# Designing a minibinder for a Pedobacter DUF4142 domain-containing protein

The surface this binder covered on its target, a DUF4142 domain-containing protein from Pedobacter, was mostly helical. It combined a nonpolar patch of valine, isoleucine and glycine with scattered charges and a glutamine-rich stretch. The 79-residue binder met it with its second and third helices and the loop between them.

Target sequence: MKKMKLGLVSIMLILFYSCKSDRLQTYEIEDATFVSMVISELAFQENLNQRLALTDDPALVQWSKKRKENIQNYINELKLKTNLAGLSLSGVALTVQQFELMNQLSELKGLALKSFLLKQLVNSDQEMIGLHVKAIGARGLKNADFREWADSKISFWQSHLNESQVIKL

Starting binder: SEALRKRAKILLKQAREVVKETKKAYKRLGTKRSQLYWNLAIWAEPDLIDLLETPYSPVIMIFGLDKAERSIEIAEEGV

This is the structural model for those sequences.
């Protein structure tokens, strides 16, 4: 009778863990996967920034120039760190989903376009923070120097996000 | 896009749970990293609410749902 009670609890915990595992499955981010995801997101940010630069709002155009410089500085560091980690950089390319979203942007004008661009830039900055937090987590980057560099870039992306969040349309 | 709305509602429930758990973890640990996990979870909830309340195209819906799901999954590591 004592072992049957423990067996029932164990069975319930196993079923709960199984369900949680399916829904909450953590994934590993191999060093190459991190680089690929960051490159795609950088391509997306650059495309959004090009559209921002074409708006009729001089403050947004000036801000787009600052974003371009910040992103280029990050890219230069990424190139160096991936090379030192023994990884190849692929060319900068949008995912199919990012490309299709950029096509949807072509149908927006005026305030709707500006609002959507700002929302996507904020969300993209948040995505970069998430990728770097994942990169330095338990299932993150394997290369120690690359991992340390990624950790150091979280404050850069936080500052980048803060800039995006204070923009008023 | 019945299926996309159902997915959004499931993710919203998950996000709310993760916000609660990551907040508890941050209160216990007090580290910068535990705060980052909590922030990732916090950002997902209003995005999911927006996807449910705004008649976005399926392209925008899927894009937003995928991003929110990724943020929730990363934040789970902070629980």
């Amino acid at each position: 009778m004592k072992k049957m009670k423990l067996g029932l609890v164990s069975i319930m915990l196993i079923l709960f863990y199984s369900c949680k595992s399916d829904r909450l499955q953590t994934y590993e981010i191999e060093d190459a996967t991190f680089v690929s995801m960051v490159i795609s997101e950088l391509a997306f940010q650059e495309n959004l920034n090009q559209r921002l630069a074409l708006t009729d709002d001089p403050a947004l155009v000036q801000w787009s120039k600052k974003r371009k410089e910040n992103i280029q500085n990050y890219i230069n560091e990424l190139k160096l760190k991936t090379n030192l980690a023994g990884l190849s950089l692929s060319g900068v390319a949008l995912t199919v989903q990012q490309f299709e979203l950029m096509n949807q942007l072509s149908e927006l004008k005026g305030l709707a376009l500006k609002s959507f661009l700002l929302k996507q830039l904020v969300n993209s900055d948040q995505e970069m923070i998430g990728l770097h937090v994942k990169a330095i987590g338990a299932r993150g980057l394997k290369n120690a120097d690359f991992r340390e560099w990624a950790d150091s870039k979280i404050s850069f992306w936080q500052s980048h996000l803060n800039e995006s969040q204070v923009i008023k349309l | 896009s019945e299926a996309l709305r159902k997915r959004a509602k499931i993710l919203l429930k998950q996000a709310r749970e993760v916000v609660k758990e990551t907040k508890k973890a941050y209160k216990r640990l007090g580290t910068k990293r535990s705060q980052l996990y909590w922030n990732l979870a916090i950002w997902a909830e209003p995005d999911l609410i927006d996807l449910l309340e705004t008649p976005y195209s399926p392209v925008i819906m899927i894009f937003g749902l995928d991003k929110a799901e990724r943020s929730i999954e990363i934040a789970e590591e902070g629980v």

All structures and binding effects here came from computation, not measurement. Each variant was compared with the parent sequence, the best design up to that point. Mutations always refer to the binder.

## Asp47Glu

Asp47Glu was predicted to bind much more weakly. Asp47, on helix 2, had formed a salt bridge with target Lys119, but the variant could not be placed confidently on the target. Glutamate keeps the charge, so its extra length may have been the difficulty.

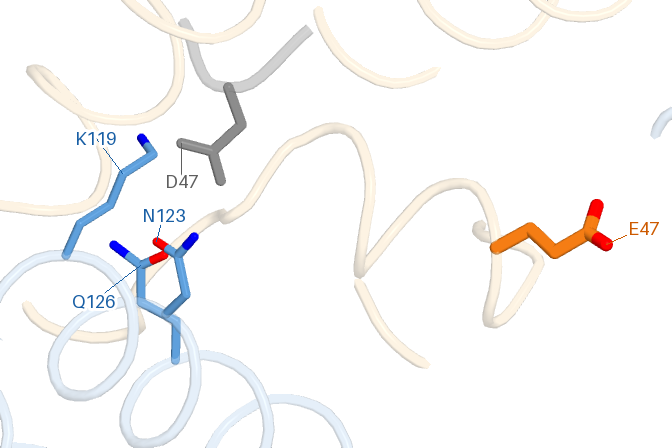
Asp47Glu overlaid on the parent's pose, with the old side chain gray, the new one orange, and target Lys119, Asn123 and Gln126 blue. The close-ups each come from a single predicted structure, whose polar contacts are dashed; a bond that most other predictions lack is treated as absent in the text.

## Glu77Lys

Glu77Lys scored far below the parent sequence. Glu77, on helix 3, had paired with target Lys134. No reliable binding arrangement emerged, possibly because reversing the charge turned attraction into repulsion.

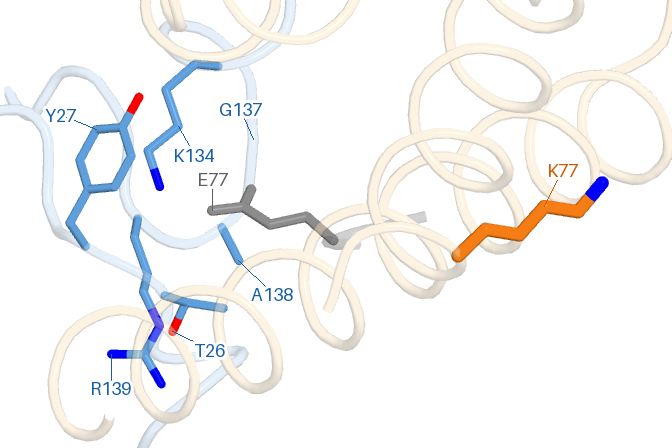
Glu77Lys overlaid on the parent's pose, with target Lys134, Ala138 and Arg139.

## Trp43Ser and Glu77Asn

Together, Trp43Ser and Glu77Asn were predicted to impair binding severely. Trp43, on helix 2, had rested against target Gln126, Ile129 and Leu161. Serine offers little of that broad surface, and neutral asparagine cannot form a salt bridge with target Lys134. Either loss could explain why the binder's position became uncertain.

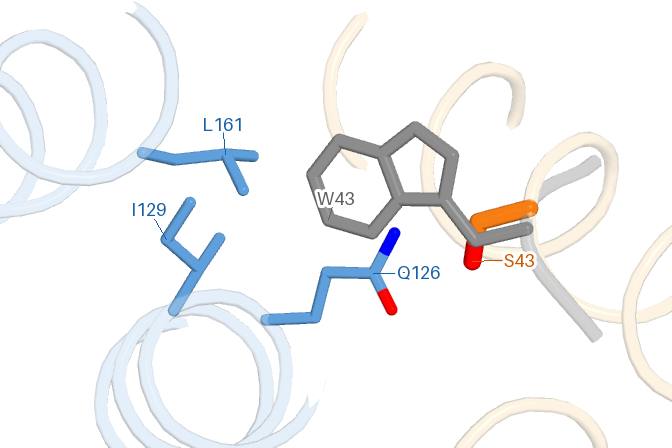
Trp43Ser with target Gln126, Ile129 and Leu161.

## Gln14Val

Gln14Val was predicted to weaken binding greatly, and it yielded no dependable pose. Gln14, on helix 1, had made no lasting contact with the target, so contacts did not explain this. Valine's branched side chain suits helices poorly and may have disturbed the fold.

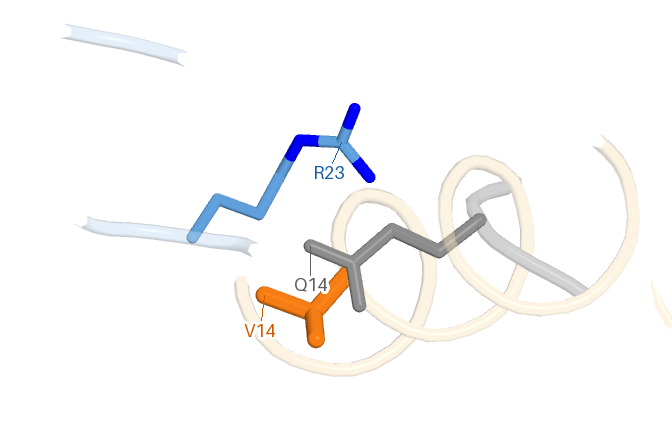
Gln14Val overlaid on the parent's pose, with target Arg23.

## Glu17Ala and Ile74Ala

The variant with Glu17Ala and Ile74Ala scored far below the parent sequence. Glu17, on helix 1, had no regular partner on the target, whereas Ile74, on helix 3, had covered target Gly130, Val133 and Lys134. Losing that nonpolar bulk plausibly left the pose unresolved, although Glu17Ala could also have contributed.

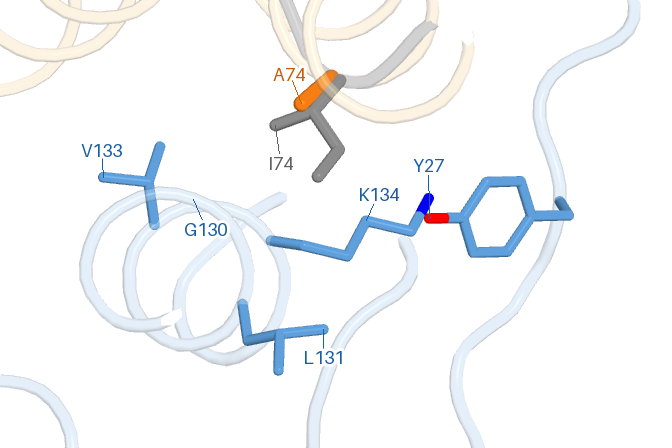
Ile74Ala overlaid on the parent's pose, with target Gly130, Val133 and Lys134.

## Tyr37Lys and Trp43Tyr

With Tyr37Lys and Trp43Tyr, the binder was predicted to bind far more weakly. The first mutation put a charge where a helix 2 ring had leaned on nonpolar target Val133. The second shrank the ring that had reached target Ile129 and Leu161. No trustworthy complex resulted, and the two effects could not be separated.

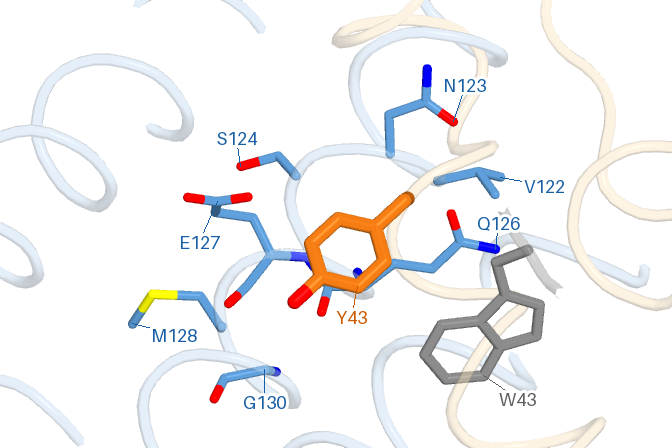
Trp43Tyr overlaid on the parent's pose, with target Asn123, Gln126 and Gly130.

## Leu36Phe

Leu36Phe was predicted to impair binding sharply. Leu36, on helix 2, had nestled against target Val133 and Ile154, while the variant found no convincing placement. Both side chains are hydrophobic, which suggested that the larger, rigid ring was a poor fit.

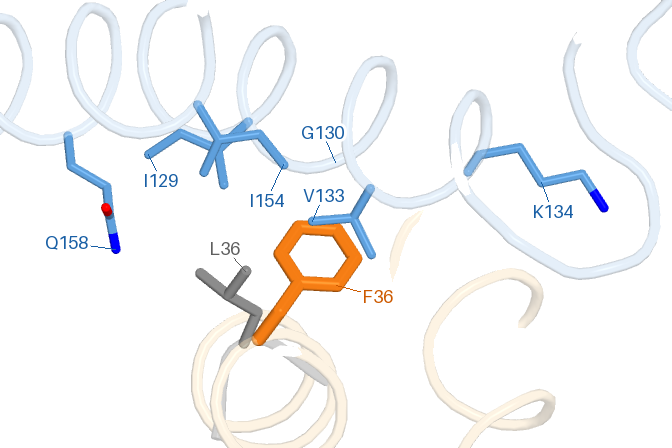
Leu36Phe overlaid on the parent's pose, with target Val133, Ile154 and Gln158.

## Leu36Phe and Glu77Asp

Leu36Phe combined with Glu77Asp scored far below the parent sequence. Aspartate kept the charge that had paired with target Lys134, but shortened its reach. The pose was unreliable, as with Leu36Phe alone, so little could be learned about Asp77.

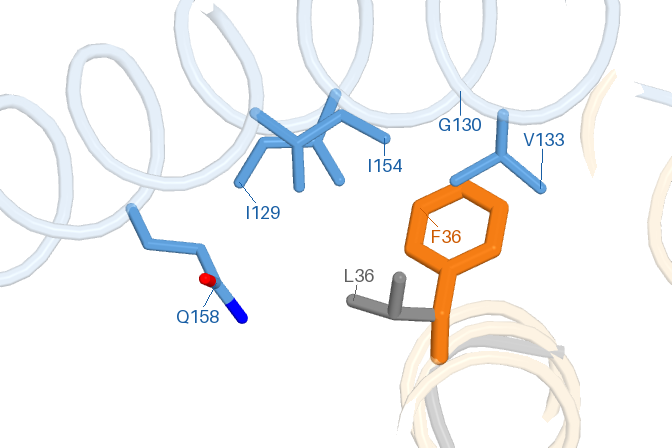
Leu36Phe from this double mutant, overlaid on the parent's pose, with target Val133 and Ile154.

## Leu36Phe and Leu40Phe

Pairing Leu36Phe with Leu40Phe was predicted to weaken binding drastically. Leu40, one helical turn beyond Leu36, had lain over target Gly130 and Val133. Glycine lets a neighboring helix come close, so added bulk may have caused crowding. However, Leu36Phe alone had been enough to leave the binding mode undefined.

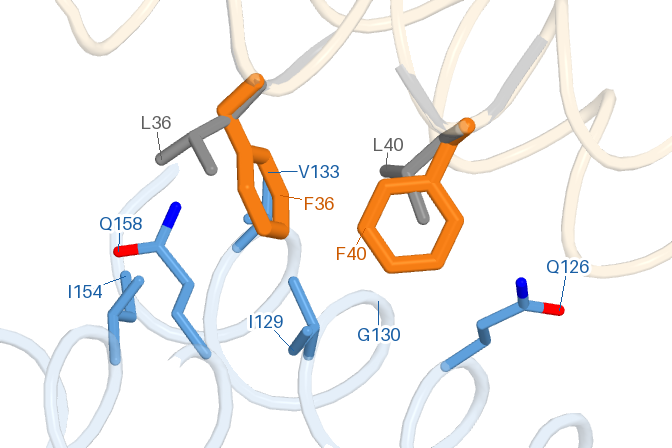
Leu36Phe and Leu40Phe overlaid on the parent's pose, with target Gly130, Val133 and Ile154.

## Asp47His and Arg70Glu

The Asp47His and Arg70Glu variant was predicted to bind much more weakly. His47 gave up the salt bridge to target Lys119 and only grazed target Asn123. On helix 3, Arg70 had paired with target Glu127, but Glu70 placed a like charge beside it. Binder Trp43 also lost its contact with target Ile129. Repulsion and lost charge pairing probably both mattered.

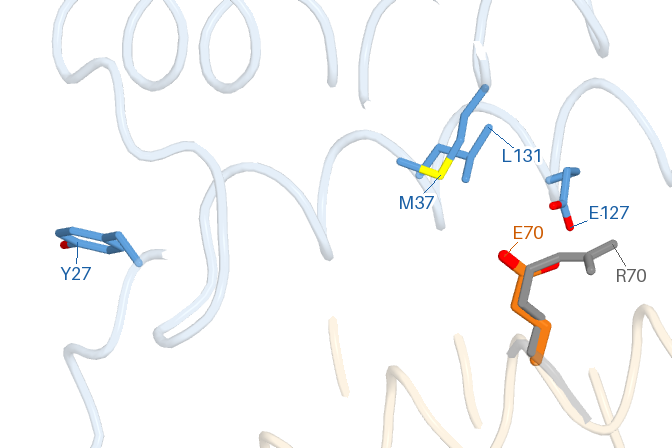
Arg70Glu with target Tyr27, Met37, Glu127 and Leu131.

## Phe63His

Phe63His was predicted to improve binding. Phe63, on helix 3, had touched target Phe44, Gln97, Gln98 and Leu101, whereas histidine kept only Leu101. Reduced packing did not explain the gain, but a smaller, more polar ring may have suited the glutamine-rich surroundings. This variant became the parent sequence.

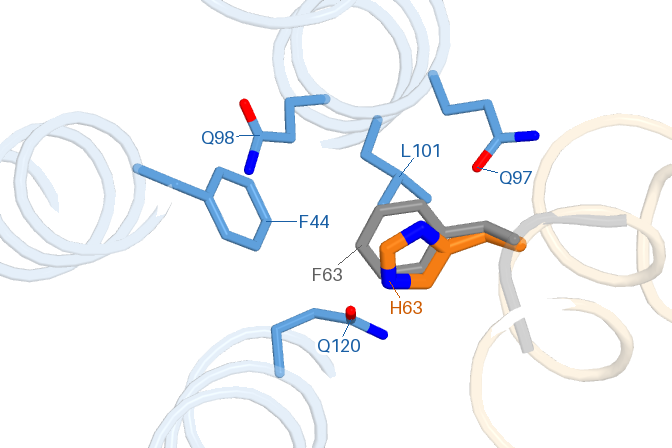
Phe63His with target Phe44, Gln97, Gln98, Leu101 and Gln120.

## Pro46Ala and Ser71Leu

With Pro46Ala and Ser71Leu added, the binder was predicted to bind more tightly. Neither original residue had consistently met the target, and neither did Ala46. Leu71 brushed target Gln126 and Gly130, while binder Lys67 gained a hydrogen bond to target Asn123.

Removing proline may have steadied helix 2, and leucine may have extended the nonpolar face of helix 3. Neither mutation was tested alone, and both joined His63 in the parent sequence.

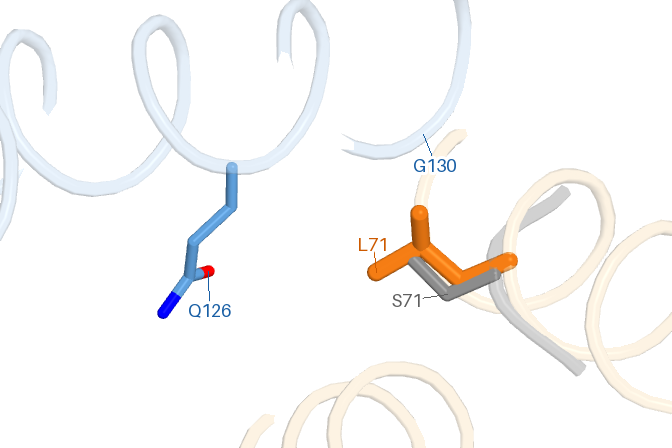
Ser71Leu with target Gln126 and Gly130.

## Leu40Ala and Ile74Leu

Leu40Ala with Ile74Leu scored far below the parent sequence. Ala40 no longer reached target Gly130 and Val133, while Leu74 preserved isoleucine's contacts with target Gly130, Val133 and Lys134. Binder Lys67 also stopped resting on target Glu127. A gap at position 40 was the likelier cause, though it was not isolated.

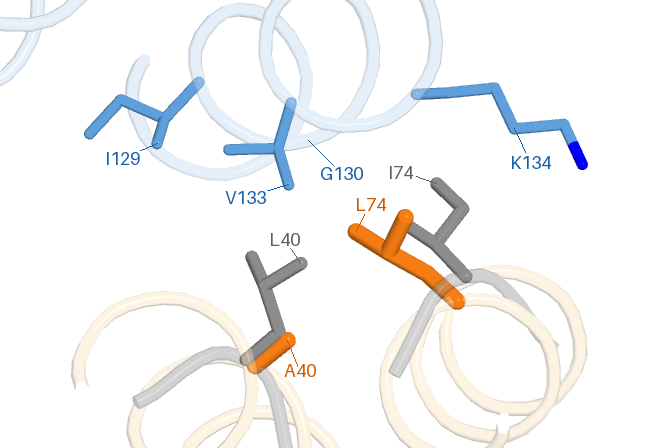
Leu40Ala and Ile74Leu with target Ile129, Gly130, Val133 and Lys134.

## Tyr37Val and Lys67Leu

Tyr37Val and Lys67Leu left predicted binding about the same. Val37 made only slight contact with target Val133. Leu67, on helix 3, still lay against target Asn123 and Glu127 but could not make lysine's hydrogen bonds to target Asn123 and Gln126.

Binder Arg33 lost its hydrogen bond to the backbone of target Ile136. New packing, of binder Leu36 on target Gln158 and binder Tyr56 on target Lys119, may have offset these losses. The parent sequence was retained.

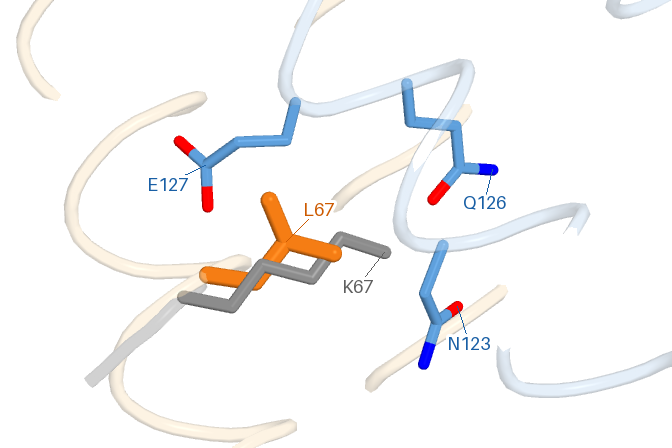
Lys67Leu with target Asn123, Gln126 and Glu127.

## Lys67Arg

Lys67Arg scored roughly level with the parent sequence. Arginine kept lysine's packing and exchanged its hydrogen bonds for one to the backbone of target Asn123, adding salt bridges to target Glu41 and Glu127. Binder His63 also gained contact with target Phe44. Exposed salt bridges compete with water, which may explain the lack of benefit. Lys67 stayed.

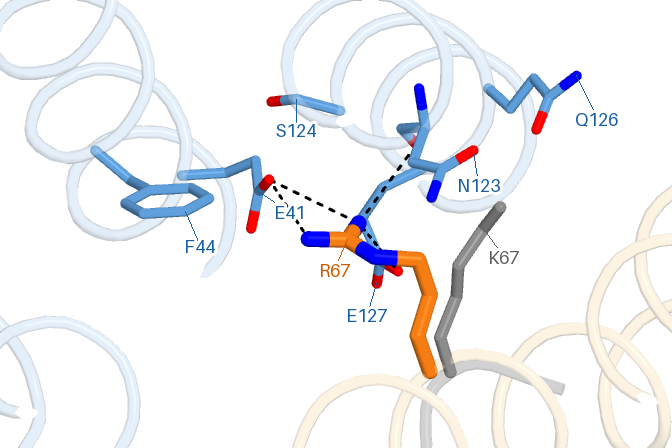
Lys67Arg with target Glu41, Asn123, Gln126 and Glu127.

## Leu40Arg and Trp43Ala

Leu40Arg and Trp43Ala together were predicted to impair binding heavily. One introduced a charge over target Gly130 and Val133, and the other removed the ring covering target Ile129 and Leu161. Either could have disrupted the nonpolar contact, and the binder had no credible position on the target.

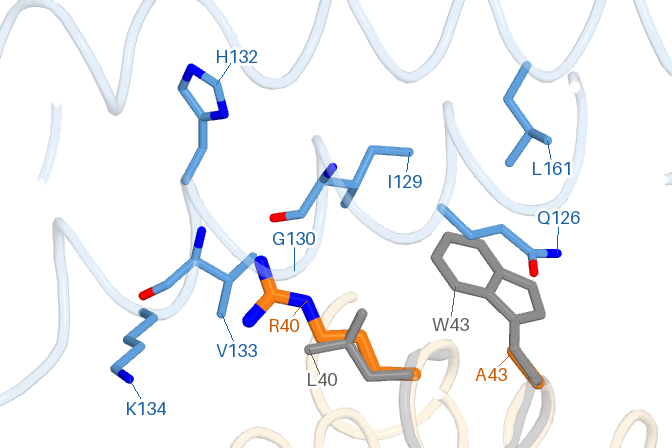
Leu40Arg and Trp43Ala overlaid on the parent's pose, with target Ile129, Gly130, Val133 and Leu161.

## Tyr37Phe and Tyr56Ile

The Tyr37Phe and Tyr56Ile variant was predicted to bind more weakly. Phe37 kept the contact with target Val133, while Ile56, in the loop, lost tyrosine's light touch on target Lys119. Binder Glu77 gained a hydrogen bond to the backbone of target Ala138, but binder Arg33 and Lys67 lost their respective backbone bond to target Ile136 and packing on target Glu127.

The Arg33 bond had also vanished without penalty in the Tyr37Val and Lys67Leu variant, so the cause remained unclear.

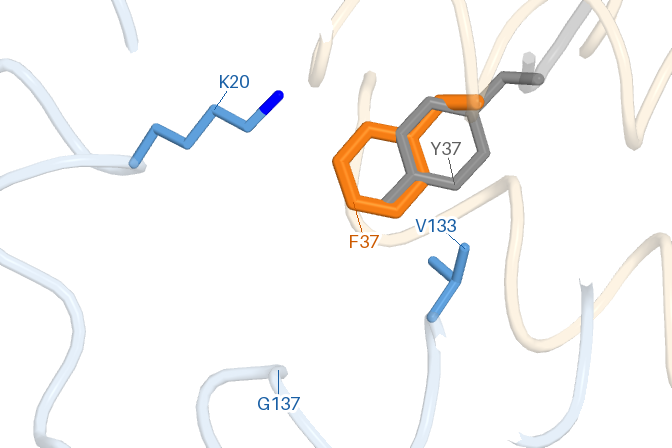
Tyr37Phe with target Lys20, Val133 and Gly137.

## The final design

The best design carried Pro46Ala, Phe63His and Ser71Leu. It scored far above the starting binder, and its interface was modelled with confidence.

Final binder: SEALRKRAKILLKQAREVVKETKKAYKRLGTKRSQLYWNLAIWAEADLIDLLETPYSPVIMIHGLDKAERLIEIAEEGV

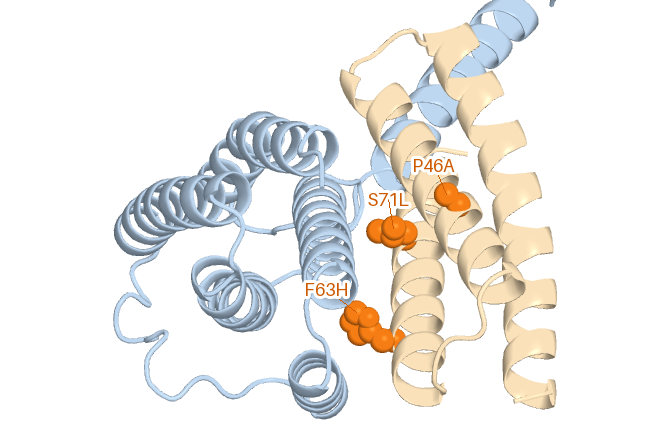
The final complex, with the target pale blue, the binder pale orange and the mutated side chains as orange spheres.

## What this target wants from a binder

The predictions favored a closely fitted nonpolar center. Binder Leu36, Leu40 and Ile74 gathered around target Val133, with Tyr37 alongside and the broad Trp43 ring over target Ile129 and Leu161. Binder Val59 and Ile60 extended the packing to target Leu101 and Phe116. The predictions also preferred histidine to phenylalanine at binder position 63, and favored Ala46 and Leu71 as a pair.

Around this center, they favored complementary polar groups: binder Asp50 for target Lys119, Arg70 for target Glu127, and hydrogen bonds from binder Arg33, Ser57, Asp66 and Lys67. Position 67 tolerated arginine, or leucine together with Val37.

The predictions argued against phenylalanine at binder position 36 and, less directly because those mutations came in pairs, against small or charged residues in the nonpolar center and an acid at position 70. They also favored keeping binder Gln14, Asp47 and Glu77, although none made a steady target contact in the final model.